Side-chain swaps in a minibinder for a Jannaschia DUF3859 protein

The target was a DUF3859 domain-containing protein from Jannaschia.

Target sequence: MRHRLILATLLACAASLPAQAKVRLVEAGIVCPNDRESAGYRDAPDTEAGRIDLIAEQIEFDLYDRTVPAMEHLSFGFRVQLKADQPETEVTIVVEHPPFGERQVALEQWTQTLVGGESSLNLFTFDYPYEMVPGRWTFSIEIAGQRQVEVPFVVGDRFANANVDQTCLGNLSS

Starting binder: MSDEEYFIMLEQSLGNLMRGDNEAILDLFLESQSREETRKDLEEAYAEVMEQFKDDPEKQAKVRAFYDAMMELINQ

Computed backbone of the complex, before any changes:
Amino acid sequence: MRHRLILATLLACAASLPAQAKVRLVEAGIVCPNDRESAGYRDAPDTEAGRIDLIAEQIEFDLYDRTVPAMEHLSFGFRVQLKADQPETEVTIVVEHPPFGERQVALEQWTQTLVGGESSLNLFTFDYPYEMVPGRWTFSIEIAGQRQVEVPFVVGDRFANANVDQTCLGNLSS
Amino acid sequence: MSDEEYFIMLEQSLGNLMRGDNEAILDLFLESQSREETRKDLEEAYAEVMEQFKDDPEKQAKVRAFYDAMMELINQ
Repeated sequence: MRHRLILATLLACAASLPAQAKVRLVEAGIVCPNDRESAGYRDAPDTEAGRIDLIAEQIEFDLYDRTVPAMEHLSFGFRVQLKADQPETEVTIVVEHPPFGERQVALEQWTQTLVGGESSLNLFTFDYPYEMVPGRWTFSIEIAGQRQVEVPFVVGDRFANANVDQTCLGNLSS
Repeated sequence: MSDEEYFIMLEQSLGNLMRGDNEAILDLFLESQSREETRKDLEEAYAEVMEQFKDDPEKQAKVRAFYDAMMELINQ
């Protein structure tokens, strides 16, 4: 049967391909500062704060820039999706940044369980002065220690991105 | 199916494989046969290809990963 022959060809070809990512990047960027209430907290012992905020998946990015000014209450990060061809999977979100805080933390991580096709919005919010460290910040997502997606950002000073000021300060003044 | 139809379907399926788009692969098969027919064809093809690579665990793991992803979609 020709259908079976096509499938056998695909299986054989797959044997010679590099491993395919199980997670796709949907979007990445910046969310303007706001007084949005947290939907709660979840324990995250591998972060400086020891917890992460629960955030609503419907939050939309205000900009898709990867240059992030050091603005209090500004958020940045990525939205990812577990591919529909994957079973329910535990993923690890990893944020790497220049060392901060008394413990000089440079890598923070937490886990989440996703079903196939489910998206996950992952943001870091500048809540404390010690977090606003200029340098390279990287968001990534891993499955069983294997990196699936990596998104670099550059955090600069308060005025590092005029587009952020134009978009976010305009919103605040209106 | 004609030789032309077979070649077109094979070429499209290979393209989708290279992109990692397993949903598009399944959609192509479902245009011409049922999920159950596709599952049976995939199971039979899998057994043949795994025998072909019986002495190569690295290739077996890659074949299994594609098979498992396709079966995850087929069984939804």

Every structure and binding effect described here was computed, and none was measured.

Trial 1, R19M+Q33M+L73M, underperformed the starting baseline in silico. The binder's M33 lay against target H3 as glutamine had, and position 19 had no stable partner either way. In the fourth helix, M73 lost leucine's packing against target A84 and D85, and neighbouring contacts went too, which may explain the decline.

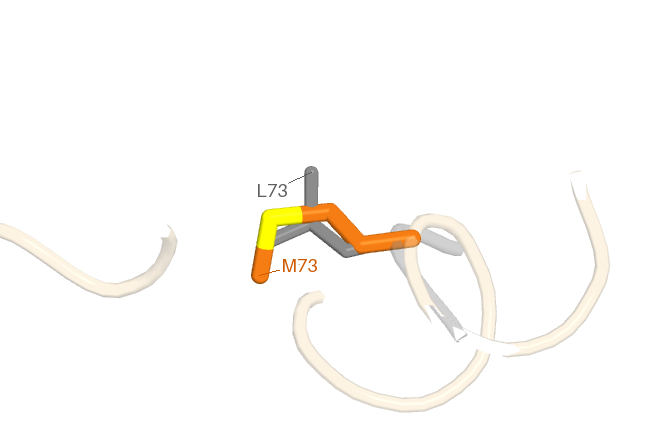
L73M, with the old binder overlaid on the new pose, the old side chain gray and the new orange; target residues, blue in close-ups, are too distant to appear. Here and below, any dashes link polar atoms that lie close in one sampled model; the text follows the consensus of the predictions, so the two can differ.

In trial 2, Y46I+L73V, predicted binding was reduced. Tyrosine in the binder's third helix had rested on target L11, which isoleucine only grazed, and V73 lost the contacts with target A84 and D85. Both smaller side chains probably lacked reach.

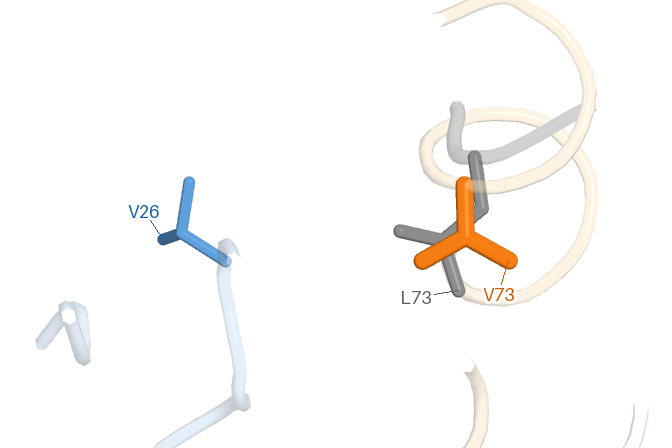
L73V near target V26, with the old binder overlaid on the new pose.

Trial 3, M1K+S13N+M18K, ranked far lower. The original residues, in and just before the binder's first helix, had touched target R2 and H3, L10, and L17, respectively. The variant could not be placed reliably, so any explanation is tentative, but lysine seems ill suited to facing either an arginine or a leucine.

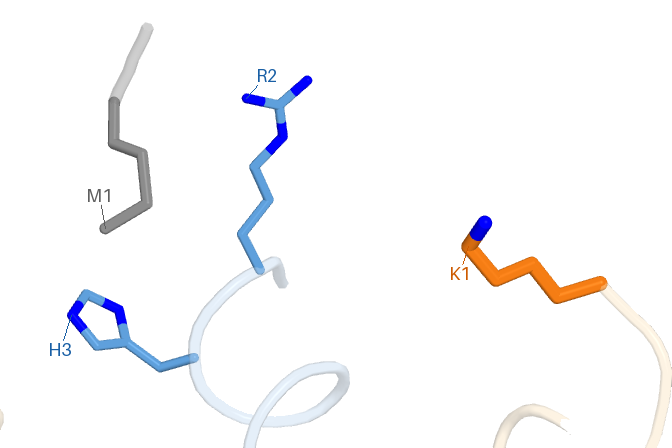
M1K beside target R2 and H3, with the variant overlaid on the earlier pose.

With Y6R+M9L+A69E in trial 4, the modelled interface improved, and this became the baseline. The binder's R6 kept only target I6 among tyrosine's partners, while L9 preserved packing on target H3 and I6. In the fourth helix, alanine had touched target D85; E69 instead lay against target R24 and formed a salt bridge with K83, a good match of acid to basic patch.

The pose also shifted. Binder D21 paired with target R66, and binder R19 made a backbone hydrogen bond to target E150. Both contacts had appeared in trial 2, so they were no guarantee of improvement, and no single swap could be credited.

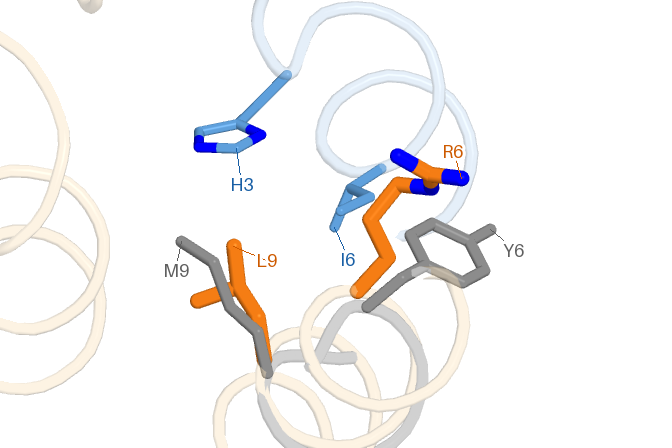
Y6R and M9L near target H3 and I6, with the old binder overlaid on the new pose.

Trial 5, L9N+L14F+E44R, scored below the new baseline. The binder's F14 added target T9 to leucine's contacts with L10 and C13, but polar N9 let go of target H3 and I6. Binder R44 gave up a salt bridge to target R2 and put positive charge near R4. Lost packing and repulsion plausibly outweighed the larger ring's reach.

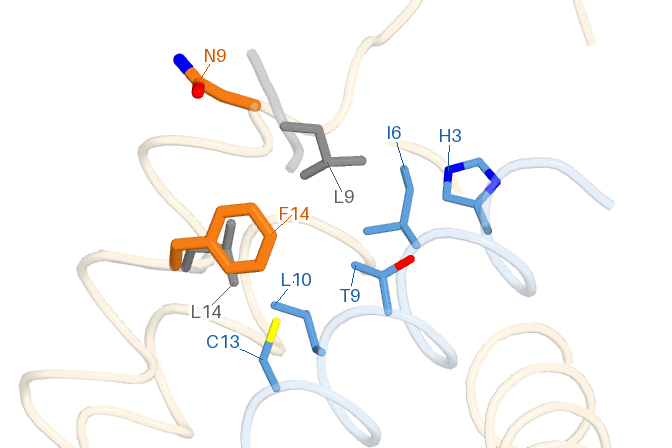
L14F and L9N with target H3, I6, T9, L10 and C13.

Predicted binding fell sharply in trial 6, A24G+Q33E+K62R. The binder's G24 still skimmed target R66, E33 still met H3, and R62 kept lysine's contacts while adding a hydrogen bond to the backbone of target A15. These contacts did not explain the drop, although glycine can destabilize a helix.

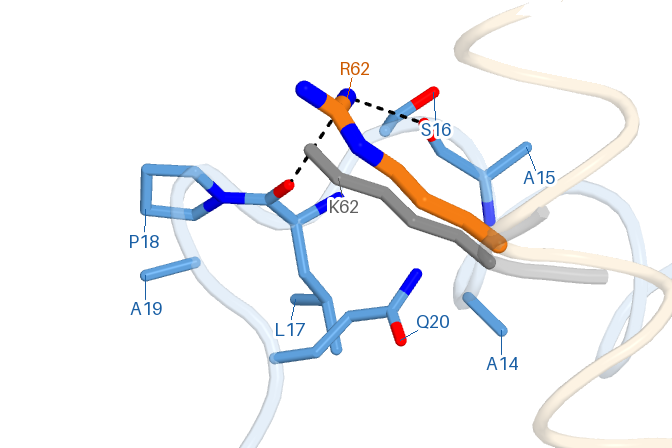
K62R beside the target stretch from A14 to Q20.

Trial 7, E44M+F53M, left predicted binding essentially unchanged, and the baseline stayed. In the binder's third helix, M44 lost the salt bridge to target R2 but still lay against R4, while M53 touched target A12 as well as A15. Both positions seemed to tolerate a flexible nonpolar chain, unless a loss and a gain cancelled.

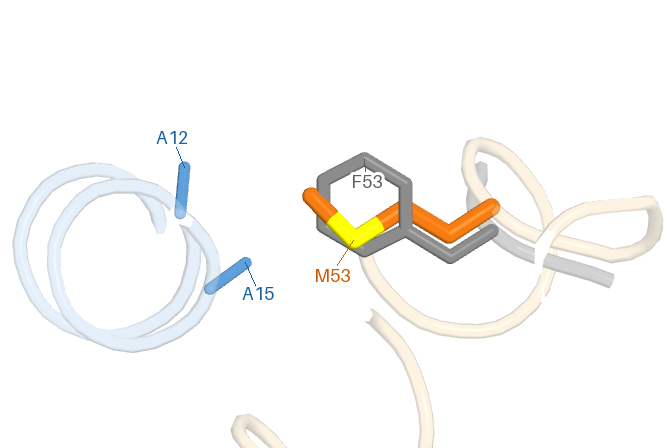
F53M with target A12 and A15.

Trial 8, S13A+D21N+Q33M, underperformed badly in silico. The binder's A13 still touched target L10, and M33 extended from target H3 to M1 and R2. Neutral N21, however, lost the loop's salt bridge to target R66, and nearby backbone hydrogen bonds to target E150 and A28 vanished. The missing charge may have loosened that whole region.

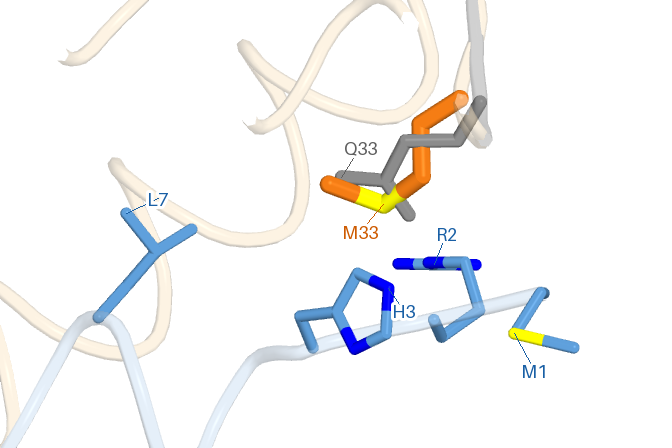
Q33M with target M1, R2, H3 and L7, with the old binder overlaid on the new pose.

D21W+F29L+F53W, in trial 9, ranked much lower and yielded no trustworthy pose. Binder D21 had paired with target R66, F29 had covered target H3, I6, L7 and L10, and F53 had rested on target A15. Tryptophan cannot replace an acid's salt bridge and might crowd either site, but the swaps could not be separated.

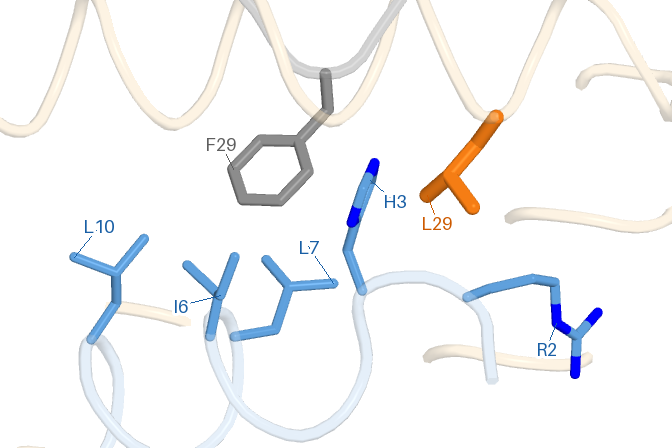
F29L near target R2, H3, I6, L7 and L10, with the variant overlaid on the earlier pose.

The modelled interface deteriorated greatly in trial 10, S32Y+F66R. The binder's serine had hydrogen-bonded to target H3, which tyrosine merely brushed. In the fourth helix, F66 had covered target L10, L11 and A14; arginine lost L10 and brought a charge to this nonpolar helix face, probably at considerable cost.

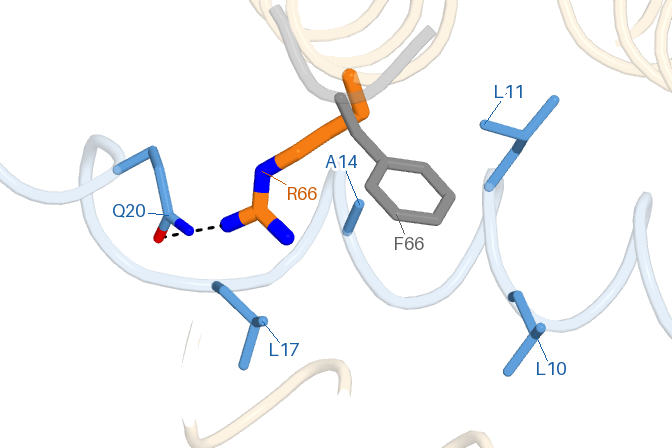
F66R with target L10, L11, A14, L17 and Q20.

Trial 11, R19E+Y46E, scored far below the baseline. The binder's E19 lost the packing and backbone hydrogen bond with target E150, perhaps through repulsion between the acids, and the salt bridges to target R66 disappeared too. Binder E46 hardly reached target L11, again suggesting that tyrosine's bulk was useful there.

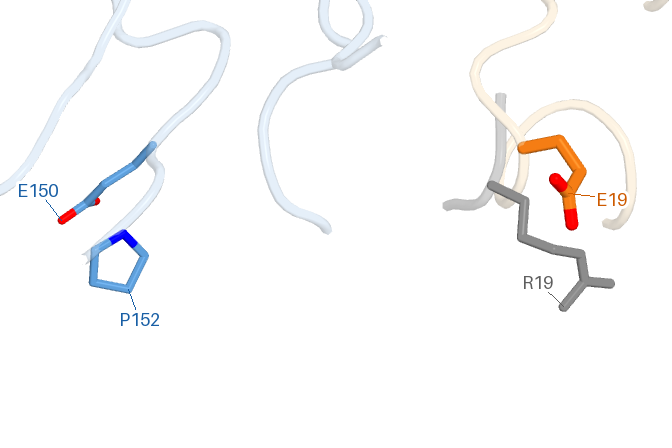
R19E with target E150 and P152.

In trial 12, L17I+D41N ranked lower. The binder's I17 touched target L10 instead of C13 and A14, so branching nearer the backbone apparently changed the fit. Binder N41 kept packing on target R4 but lost aspartate's salt bridge to R2 and hydrogen bond to the H3 backbone. Either change could have contributed.

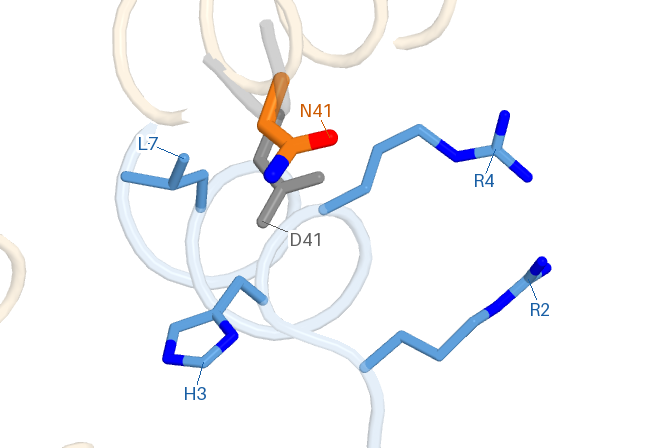
D41N with target R2, H3, R4 and L7.

Trial 13, F29L+L73F, outperformed the baseline in silico and replaced it. In the binder's second helix, L29 kept target H3 and L7 but released I6 and L10. Binder L73 had only grazed target V26, whereas phenylalanine settled against both L25 and V26 on a target strand. The ring's extra nonpolar contact was a plausible source of the gain, though neither swap was tested alone. F29L had also featured in trial 9, so a poor combination need not condemn each member.

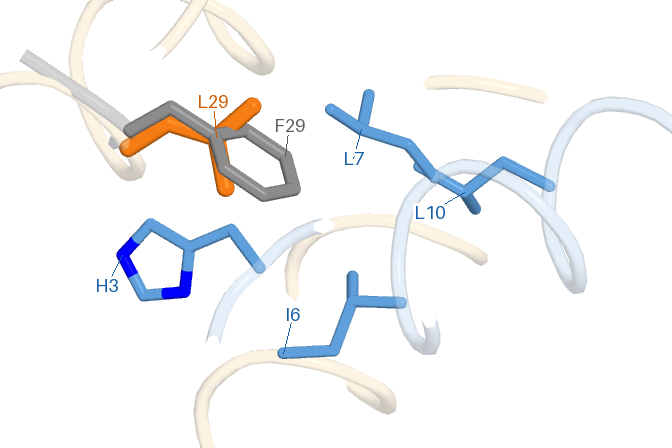
F29L with target H3, I6, L7 and L10.

Predicted binding was greatly reduced in trial 14, N22D+F66V+F73L. Binder position 22 had no lasting partner before or after. Binder V66 lost target L10, as arginine had, and L73 went back to skimming target V26. Both aromatic rings thus seemed to reach surfaces that smaller aliphatic chains missed.

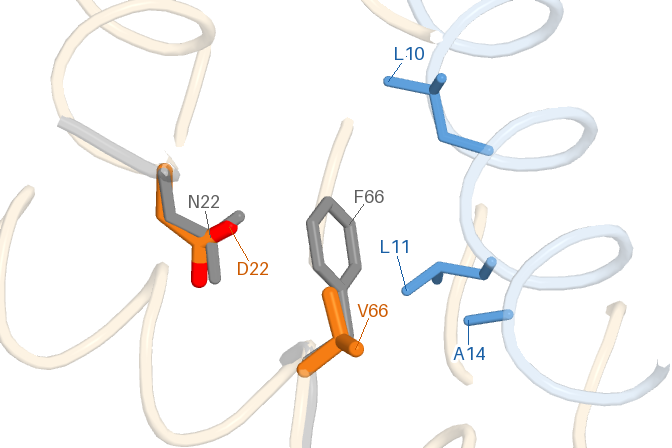
F66V and N22D, with target L10, L11 and A14.

Trial 15, M18G+A24D+F73N, scored much lower, with no dependable placement on the target. Binder M18 had packed against target L17, and F73 against target L25 and V26; glycine and asparagine presumably offered too little nonpolar surface. Any benefit from an acid at binder position 24, previously near target R66, was not apparent.

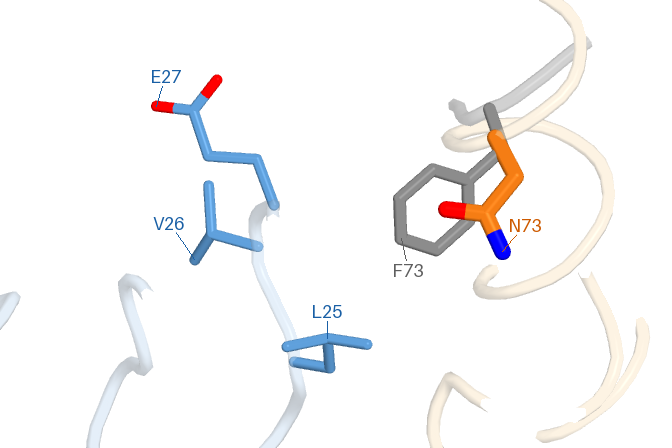
F73N near target L25, V26 and E27, with the variant overlaid on the earlier pose.

Trial 16, N22V+L29M+E72D, fell far below the baseline in the ranking and also lacked a credible pose. Binder N22 had no regular partner, L29 had met target H3 and L7, and E72 had formed a salt bridge with target R24. The shorter aspartate might have missed that arginine, but the earlier contacts hardly explained so large a drop.

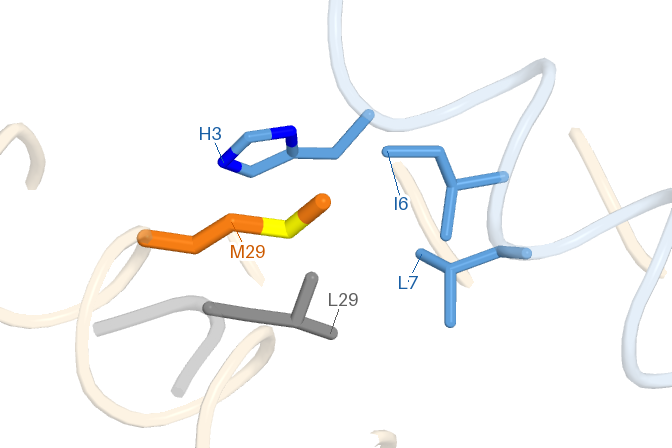
L29M near target H3, I6 and L7, with the variant overlaid on the earlier pose.

The best design was therefore that of trial 13, carrying Y6R+M9L+F29L+A69E+L73F. It ranked far higher than the start and had a confidently predicted interface.

Final binder: MSDEERFILLEQSLGNLMRGDNEAILDLLLESQSREETRKDLEEAYAEVMEQFKDDPEKQAKVRAFYDEMMEFINQ

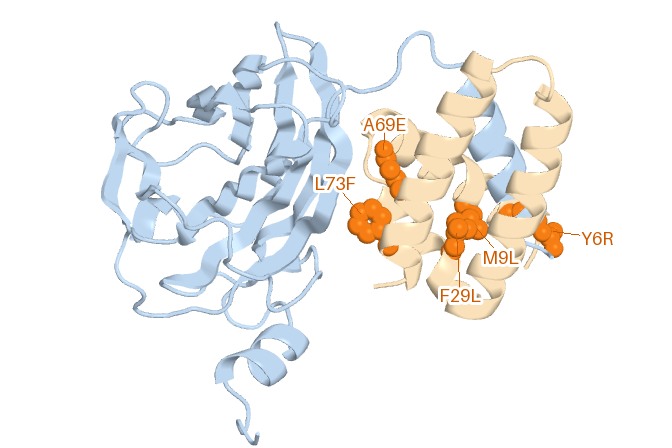
The final complex, with the target pale blue, the binder pale orange and side chains changed from the start as orange spheres.

Although all swaps came in groups, the predictions favored a largely nonpolar surface around the target's N-terminal helix, from I6 to A15. On the binder, that meant leucines at 9, 14 and 17, leucine or phenylalanine at 29, and aromatic bulk at Y46 and F66, with M18 covering target L17 just beyond. Further out, they favored F73 against target L25 and V26, and acids facing basic residues: binder D21 and E23 at target R66, E69 at K83, E72 at R24, and E48 at R4. Binder R19 beside target E150 and S32 at target H3 completed the pattern.

The changes to avoid, by these predictions, were shrinking or charging binder positions 46 and 66, shrinking 73, removing the acid at 21, and placing like charges opposite target R4 or E150.